# Mutating a minibinder against UbiX

The target is the flavin prenyltransferase UbiX from Desulfurobacteriaceae.

Target sequence: MKRVIVGITGASGSIYGKRIVEVLVANSYLVDIIFSEIGKKVFEYEIGMTVEEFVDSFPREQVTLFSHNDLFALPSSGSYQAIGMIIAPCSAGTLGHIASGTTRNLIHRAADVTLKEKRSLILVLRETPLNRIHIENMLKVNDAGATILPASPGFYGKPQKVDDLVNFVVERALRALTGKEFNLIKNWGE

Starting binder sequence: DPERDNREYAAEIQELVATYSLEERAEVRRNGERALRHHPLPQPRELARRVLRWLDADDRARGYR

Predicted starting complex, target first:
């Protein structure tokens, strides 16, 4: 099975990270999850379940939870194989650390490894409004090989519920990572 | 080059950990010791050895030990 690293940070939109993990597991991927300190708090608030409850809802052999404080964990090494990494939601602060090449936690290190190993790095950025520094940081990471994929759902499919909007962004992120379609948008009708 | 990567990453870790509380440093020590004993990959084991050696010296220099 192919492995994906999923970082979940402190921007609003924990549902994007949750849904990405669910779809990856349902499609036979191995998933490594890293929550930032704030990302854990926001996830538990917005989703209404603990990180442990979420992780424990999956087959143990498919999902591994790493602590953001464990700077020696498997995702910190280029020898550890993964097809790429998605950060969803990606906070402006996480964007800044990646853009400057600074490491504060395992998410930043795993992103740096992903870029230097020339693996796909997808940033589902959620921040509004944007200032000049945010925009410049987006340019820097794009030039370094990351994909900036804002949490900006489309409405042309006539969404009927929040999940339709979430699935729009999730489908685009997974397609960017894997090159495959997951057919999440079929729930919108035709 | 794994040896160069370890040197560069260890330097980043050292710079970060220099700002840590005693409790945070203890967590780094626990994680490093676990990695040294049990990590399946040789590069993270060698990284852990390098960081733990530095942390011992740095703790002494700061008067924590």

All structures and binding effects are predicted from modelled interfaces, not measured.

## The helices around the target's F72

Trial 1. Is the binder's V51→A variant predicted to improve on the start, our first working design?

Result: No, it is a large step backward. V51 in helix 3 rests against the target's F72. Alanine still reaches the ring, but probably covers it less well with two fewer carbons.

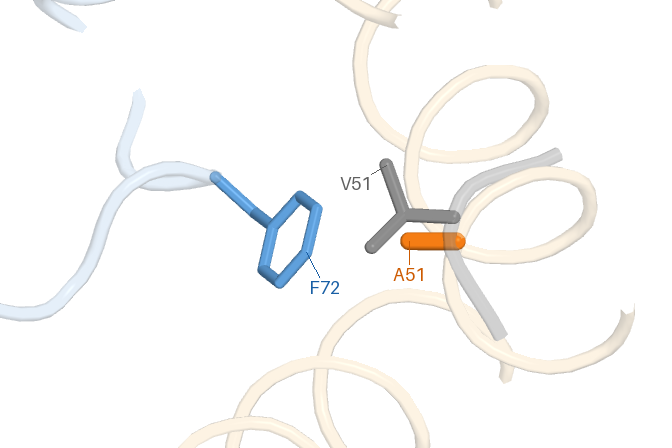
V51→A beside the target's F72, with the old side chain gray, the new one orange and target residues blue. In every panel, a dashed line is a polar contact in that particular model; the description keeps to bonds found in a majority of the models.

Trial 2. With N31→S, R34→K and Q43→V, is predicted binding better, worse or the same?

Result: Worse. In helix 2, S31 keeps the target's F72 but lets go of D70, and K34, though still positive, loses arginine's salt bridge to D70. Position 43 only grazes the target either way. Releasing D70 is a plausible cause, though no mutation is tested alone.

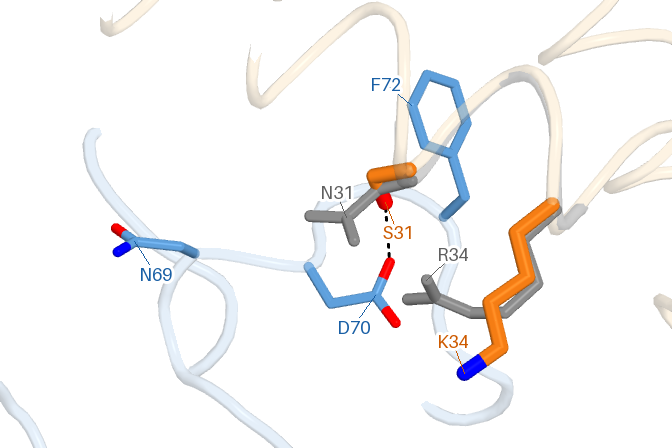
N31→S and R34→K near the target's N69, D70 and F72.

Trial 3. What do I13→L, V28→F and E33→Q do to predicted affinity?

Result: They raise it, and all three enter the working design. L13 lies against the target's L71 as isoleucine did, F28 takes over valine's contact with F72, and position 33 has no lasting partner. The binder's E12 and N31 gain hydrogen bonds to the target backbone at T103 and N69, respectively. Pairing two aromatic rings may help, but the credit belongs to the group.

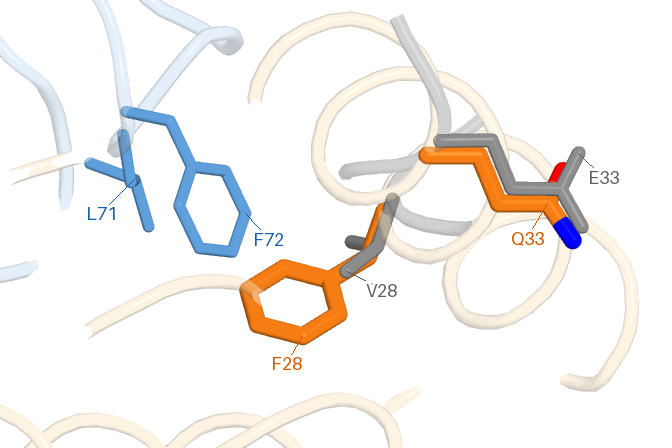
V28→F and E33→Q, shown with the target's L71 and F72.

Trial 4. At a best estimate, do Y9→W, H39→Y and L47→R strengthen, weaken or preserve binding?

Result: They weaken it greatly, by this prediction. W9 keeps the hydrogen bond to the target's L71 backbone, while Y39 loses the one to F72. R47 leaves the F72 ring to bond with the target's S76, bringing its positive charge near R109. Trading hydrophobic packing for repulsion may account for much of the loss.

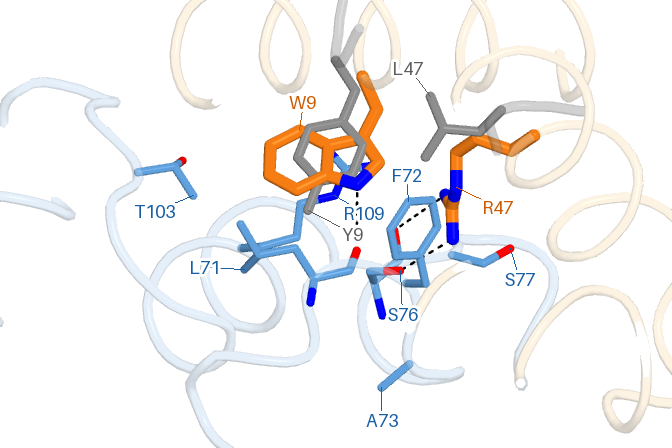
Y9→W and L47→R among target residues including L71, F72, S76 and R109.

Trial 5. After A35→S, is the binder expected to attach better?

Result: No, it attaches less well. Both side chains touch the target's F72 from helix 2, and the binder's E12 loses its bond to the T103 backbone. A hydroxyl is probably costly to bury against a nonpolar ring.

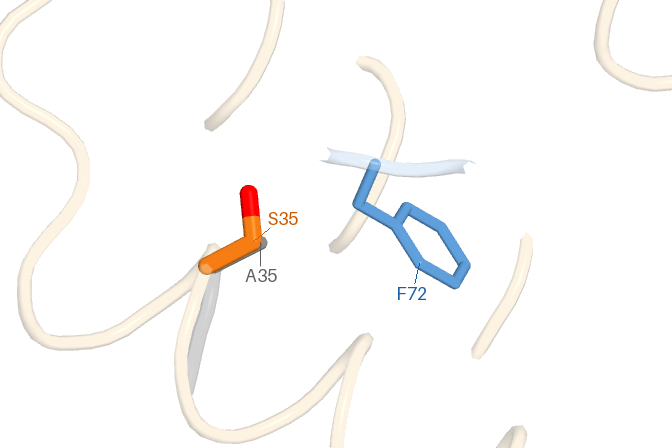
A35→S next to the target's F72.

## Helix 1 and its neighbour, helix 2

Trial 6. Say we engineer E12→Q into the binder. Gain, loss or no real change in modelled binding?

Result: Gain, and Q12 joins the working design. Glutamine keeps a hydrogen bond to the target's T103, though not the one to its backbone, and the binder's F28 now reaches L71 too. A neutral amide may be easier to withdraw from water than a carboxylate with no salt bridge to the target.

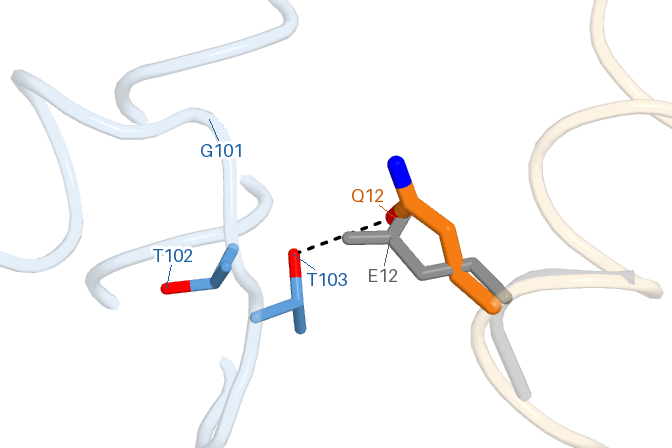
E12→Q beside the target's G101, T102 and T103.

Trial 7. With Q12 in place, is A35→S a predicted improvement?

Result: No, it is a step backward again. Serine still meets the target's F72, and this time no other contact changes. The repeat suggests that the site itself prefers alanine's small, nonpolar methyl group.

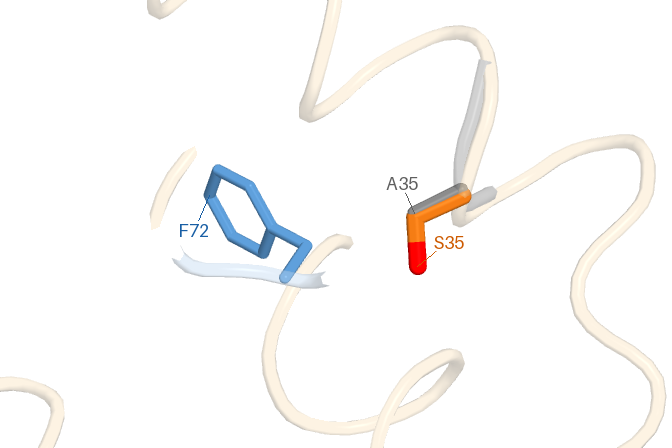
A35→S and the ring of the target's F72.

Trial 8. Is computed binding better, worse or the same with E8→G, Q12→A and F28→L?

Result: Far worse. A12 cannot make glutamine's hydrogen bond to the target's T103, and L28 holds F72 but loses L71. E8 only brushed the target's K116, yet glycine could loosen helix 1. Any of the three may contribute.

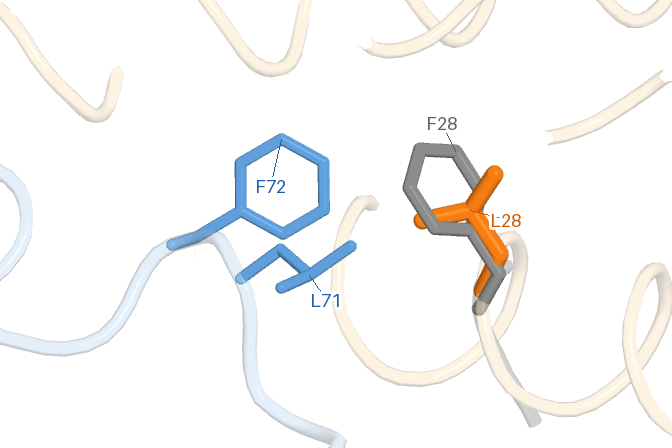
F28→L facing the target's L71 and F72.

Trial 9. What do D5→W, Y9→W and L41→Y do to expected affinity?

Result: They reduce it sharply. W5 lies against the target's S77 and R109 but gives up aspartate's salt bridges to R109 and K116. W9 loses the bond to the target's L71 backbone, while Y41 keeps leucine's partners. Added bulk seems a poor substitute for matched charges and a hydrogen bond.

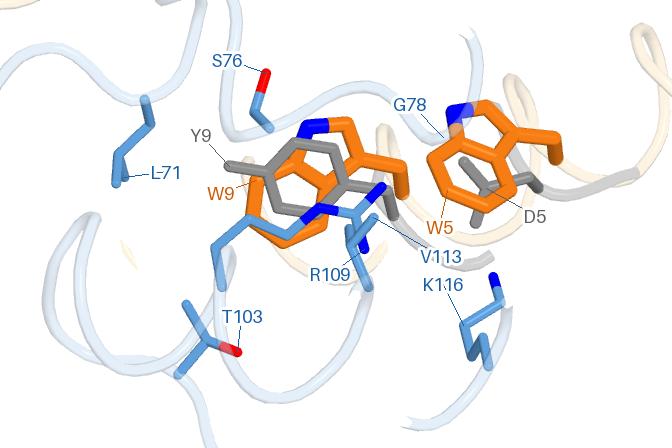
D5→W and Y9→W with target residues including L71, T103, R109 and K116.

Trial 10. Would you estimate that E27→Y, N31→Y and A48→V strengthen, weaken or preserve binding?

Result: They weaken it greatly in the model. Y27 loses the target's N69, Y31 shifts from F72 toward S67, and V48 stays on F72. The binder also loses R34's salt bridge to D70 and A35's contact with F72, suggesting that the larger side chains unseat helix 2.

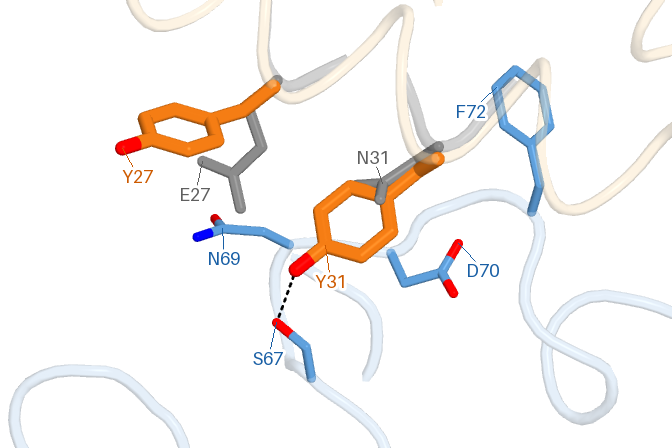
E27→Y and N31→Y near the target's S67, N69, D70 and F72.

## The binder's loop and the interface edges

Trial 11. After Q12→E, F28→V and H39→S, is the binder predicted to attach better?

Result: No, about as before, so the working design stands. E12 only skims the target's T103, V28 loses L71, and S39 drops the bond to the F72 backbone. New contacts from the binder's P40 to L74, and from Q43 to S77 and S79, may compensate.

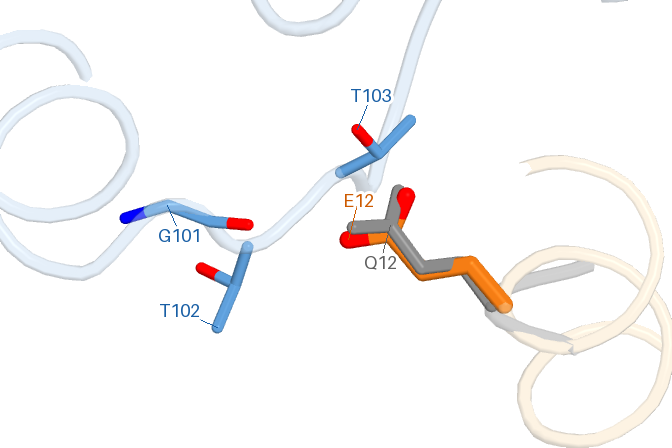
Q12→E alongside the target's G101, T102 and T103.

Trial 12. Suppose we introduce Q43→E. Gain, loss or no real change in predicted binding?

Result: No real change, and Q43 stays. Early in helix 3, glutamate keeps a hydrogen bond to the target's S79 but loses the one to S77, which appears dispensable here.

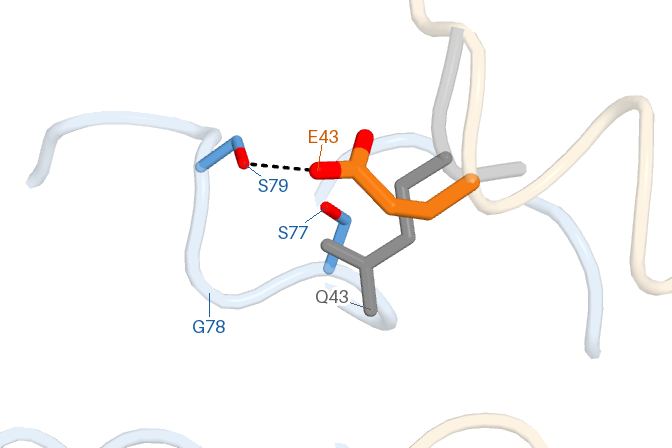
Q43→E by the target's S77, G78 and S79.

Trial 13. Is H39→S alone a predicted improvement over the working design?

Result: Yes, an improvement, and it is carried forward. Serine gives up histidine's bond to the target's F72 backbone and hardly reaches L74. However, the binder's P40 settles against L74 and Q43 bonds to the S79 backbone, so a smaller residue may let the loop fit better. This also suggests that the two reversions in trial 11 together cancel its benefit.

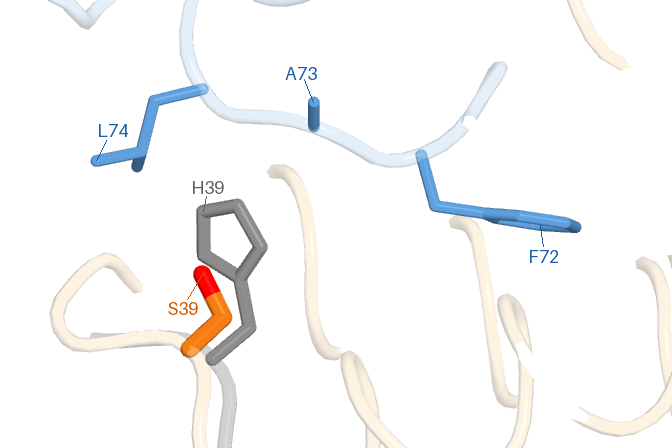
H39→S near the target's F72, A73 and L74.

Trial 14. With L16→Y, N31→Y and L41→Y, is modelled binding better, worse or the same?

Result: Worse. Y16 exchanges the target's R104 for T103, Y31 swaps a bond to the N69 backbone for one to S67, and Y41 adds contact with S79. These exchanges do not clearly explain the loss, though N31→Y also appears in the unfavorable trial 10.

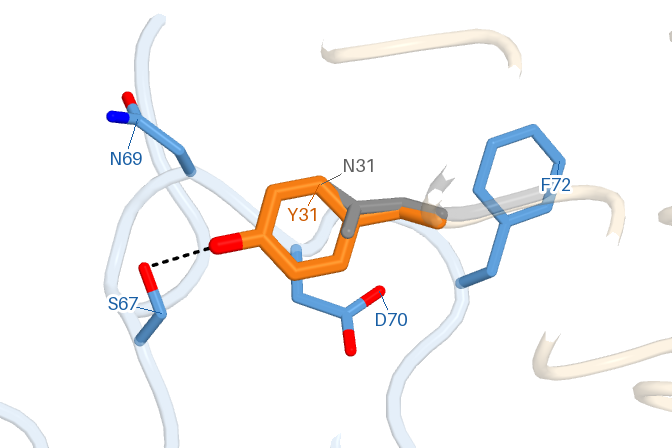
N31→Y with the target's S67, N69, D70 and F72.

Trial 15. What does E27→S do to computed affinity?

Result: It leaves it about the same, and E27 stays. The shorter serine nearly loses touch with the target's N69, so this helix 2 contact probably contributes little.

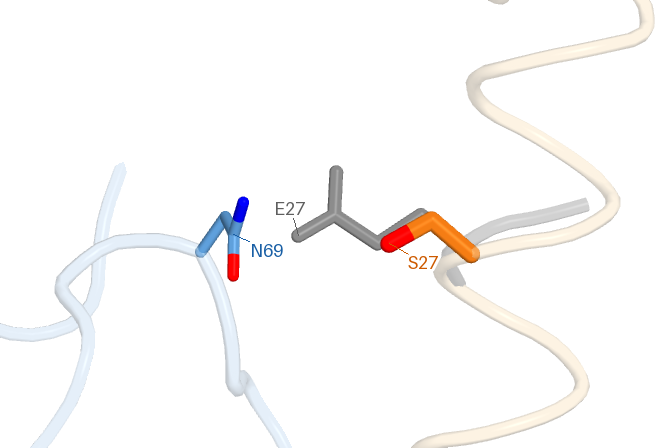
E27→S opposite the target's N69.

Trial 16. What is your best estimate: does R60→A strengthen, weaken or preserve binding?

Result: It preserves it, by this prediction, and is not adopted. Neither residue makes lasting contact with the target from this far end of helix 3, which likely explains the indifference.

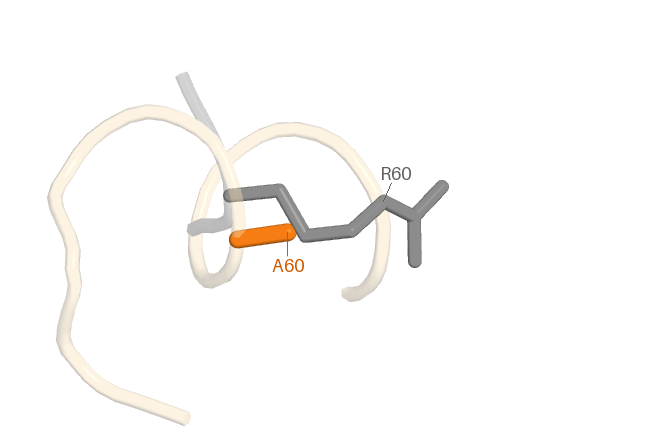
R60→A, with no target residue near enough to draw.

## What this target wants from a binder

The best design comes from trial 13 and carries E12→Q, I13→L, V28→F, E33→Q and H39→S. It is predicted to bind far better than the start, with a confidently modelled interface.

Final binder sequence: DPERDNREYAAQLQELVATYSLEERAEFRRNGQRALRHSPLPQPRELARRVLRWLDADDRARGYR

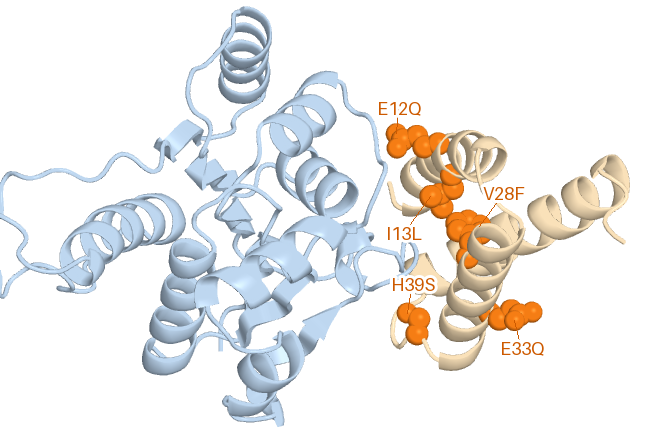
The final complex, with the target pale blue, the binder pale orange and side chains that differ from the start as orange spheres.

The predictions favor a nonpolar pocket around the target's F72, built from the binder's F28, A35, L47, A48 and V51. The clearest evidence is for valine over alanine at 51 and alanine over serine at 35. Nearby, the binder's L13 covers L71, while P40 and L41 cover L74.

Around that core, the favored designs keep an acidic D5 for the target's R109 and K116, and arginine at 34 for its D70. The binder's Y9, Q12 and N31 supply neutral hydrogen bonds, and serine outperforms histidine at loop position 39. Positions 27, 43 and 60 tolerate the single mutations tried.

The predictions discourage thinning the pocket at 51 or adding polarity at 35. They also argue against a positive charge at 47 and bulkier aromatics at 5, 9 and 31, though that evidence comes only from combined mutations.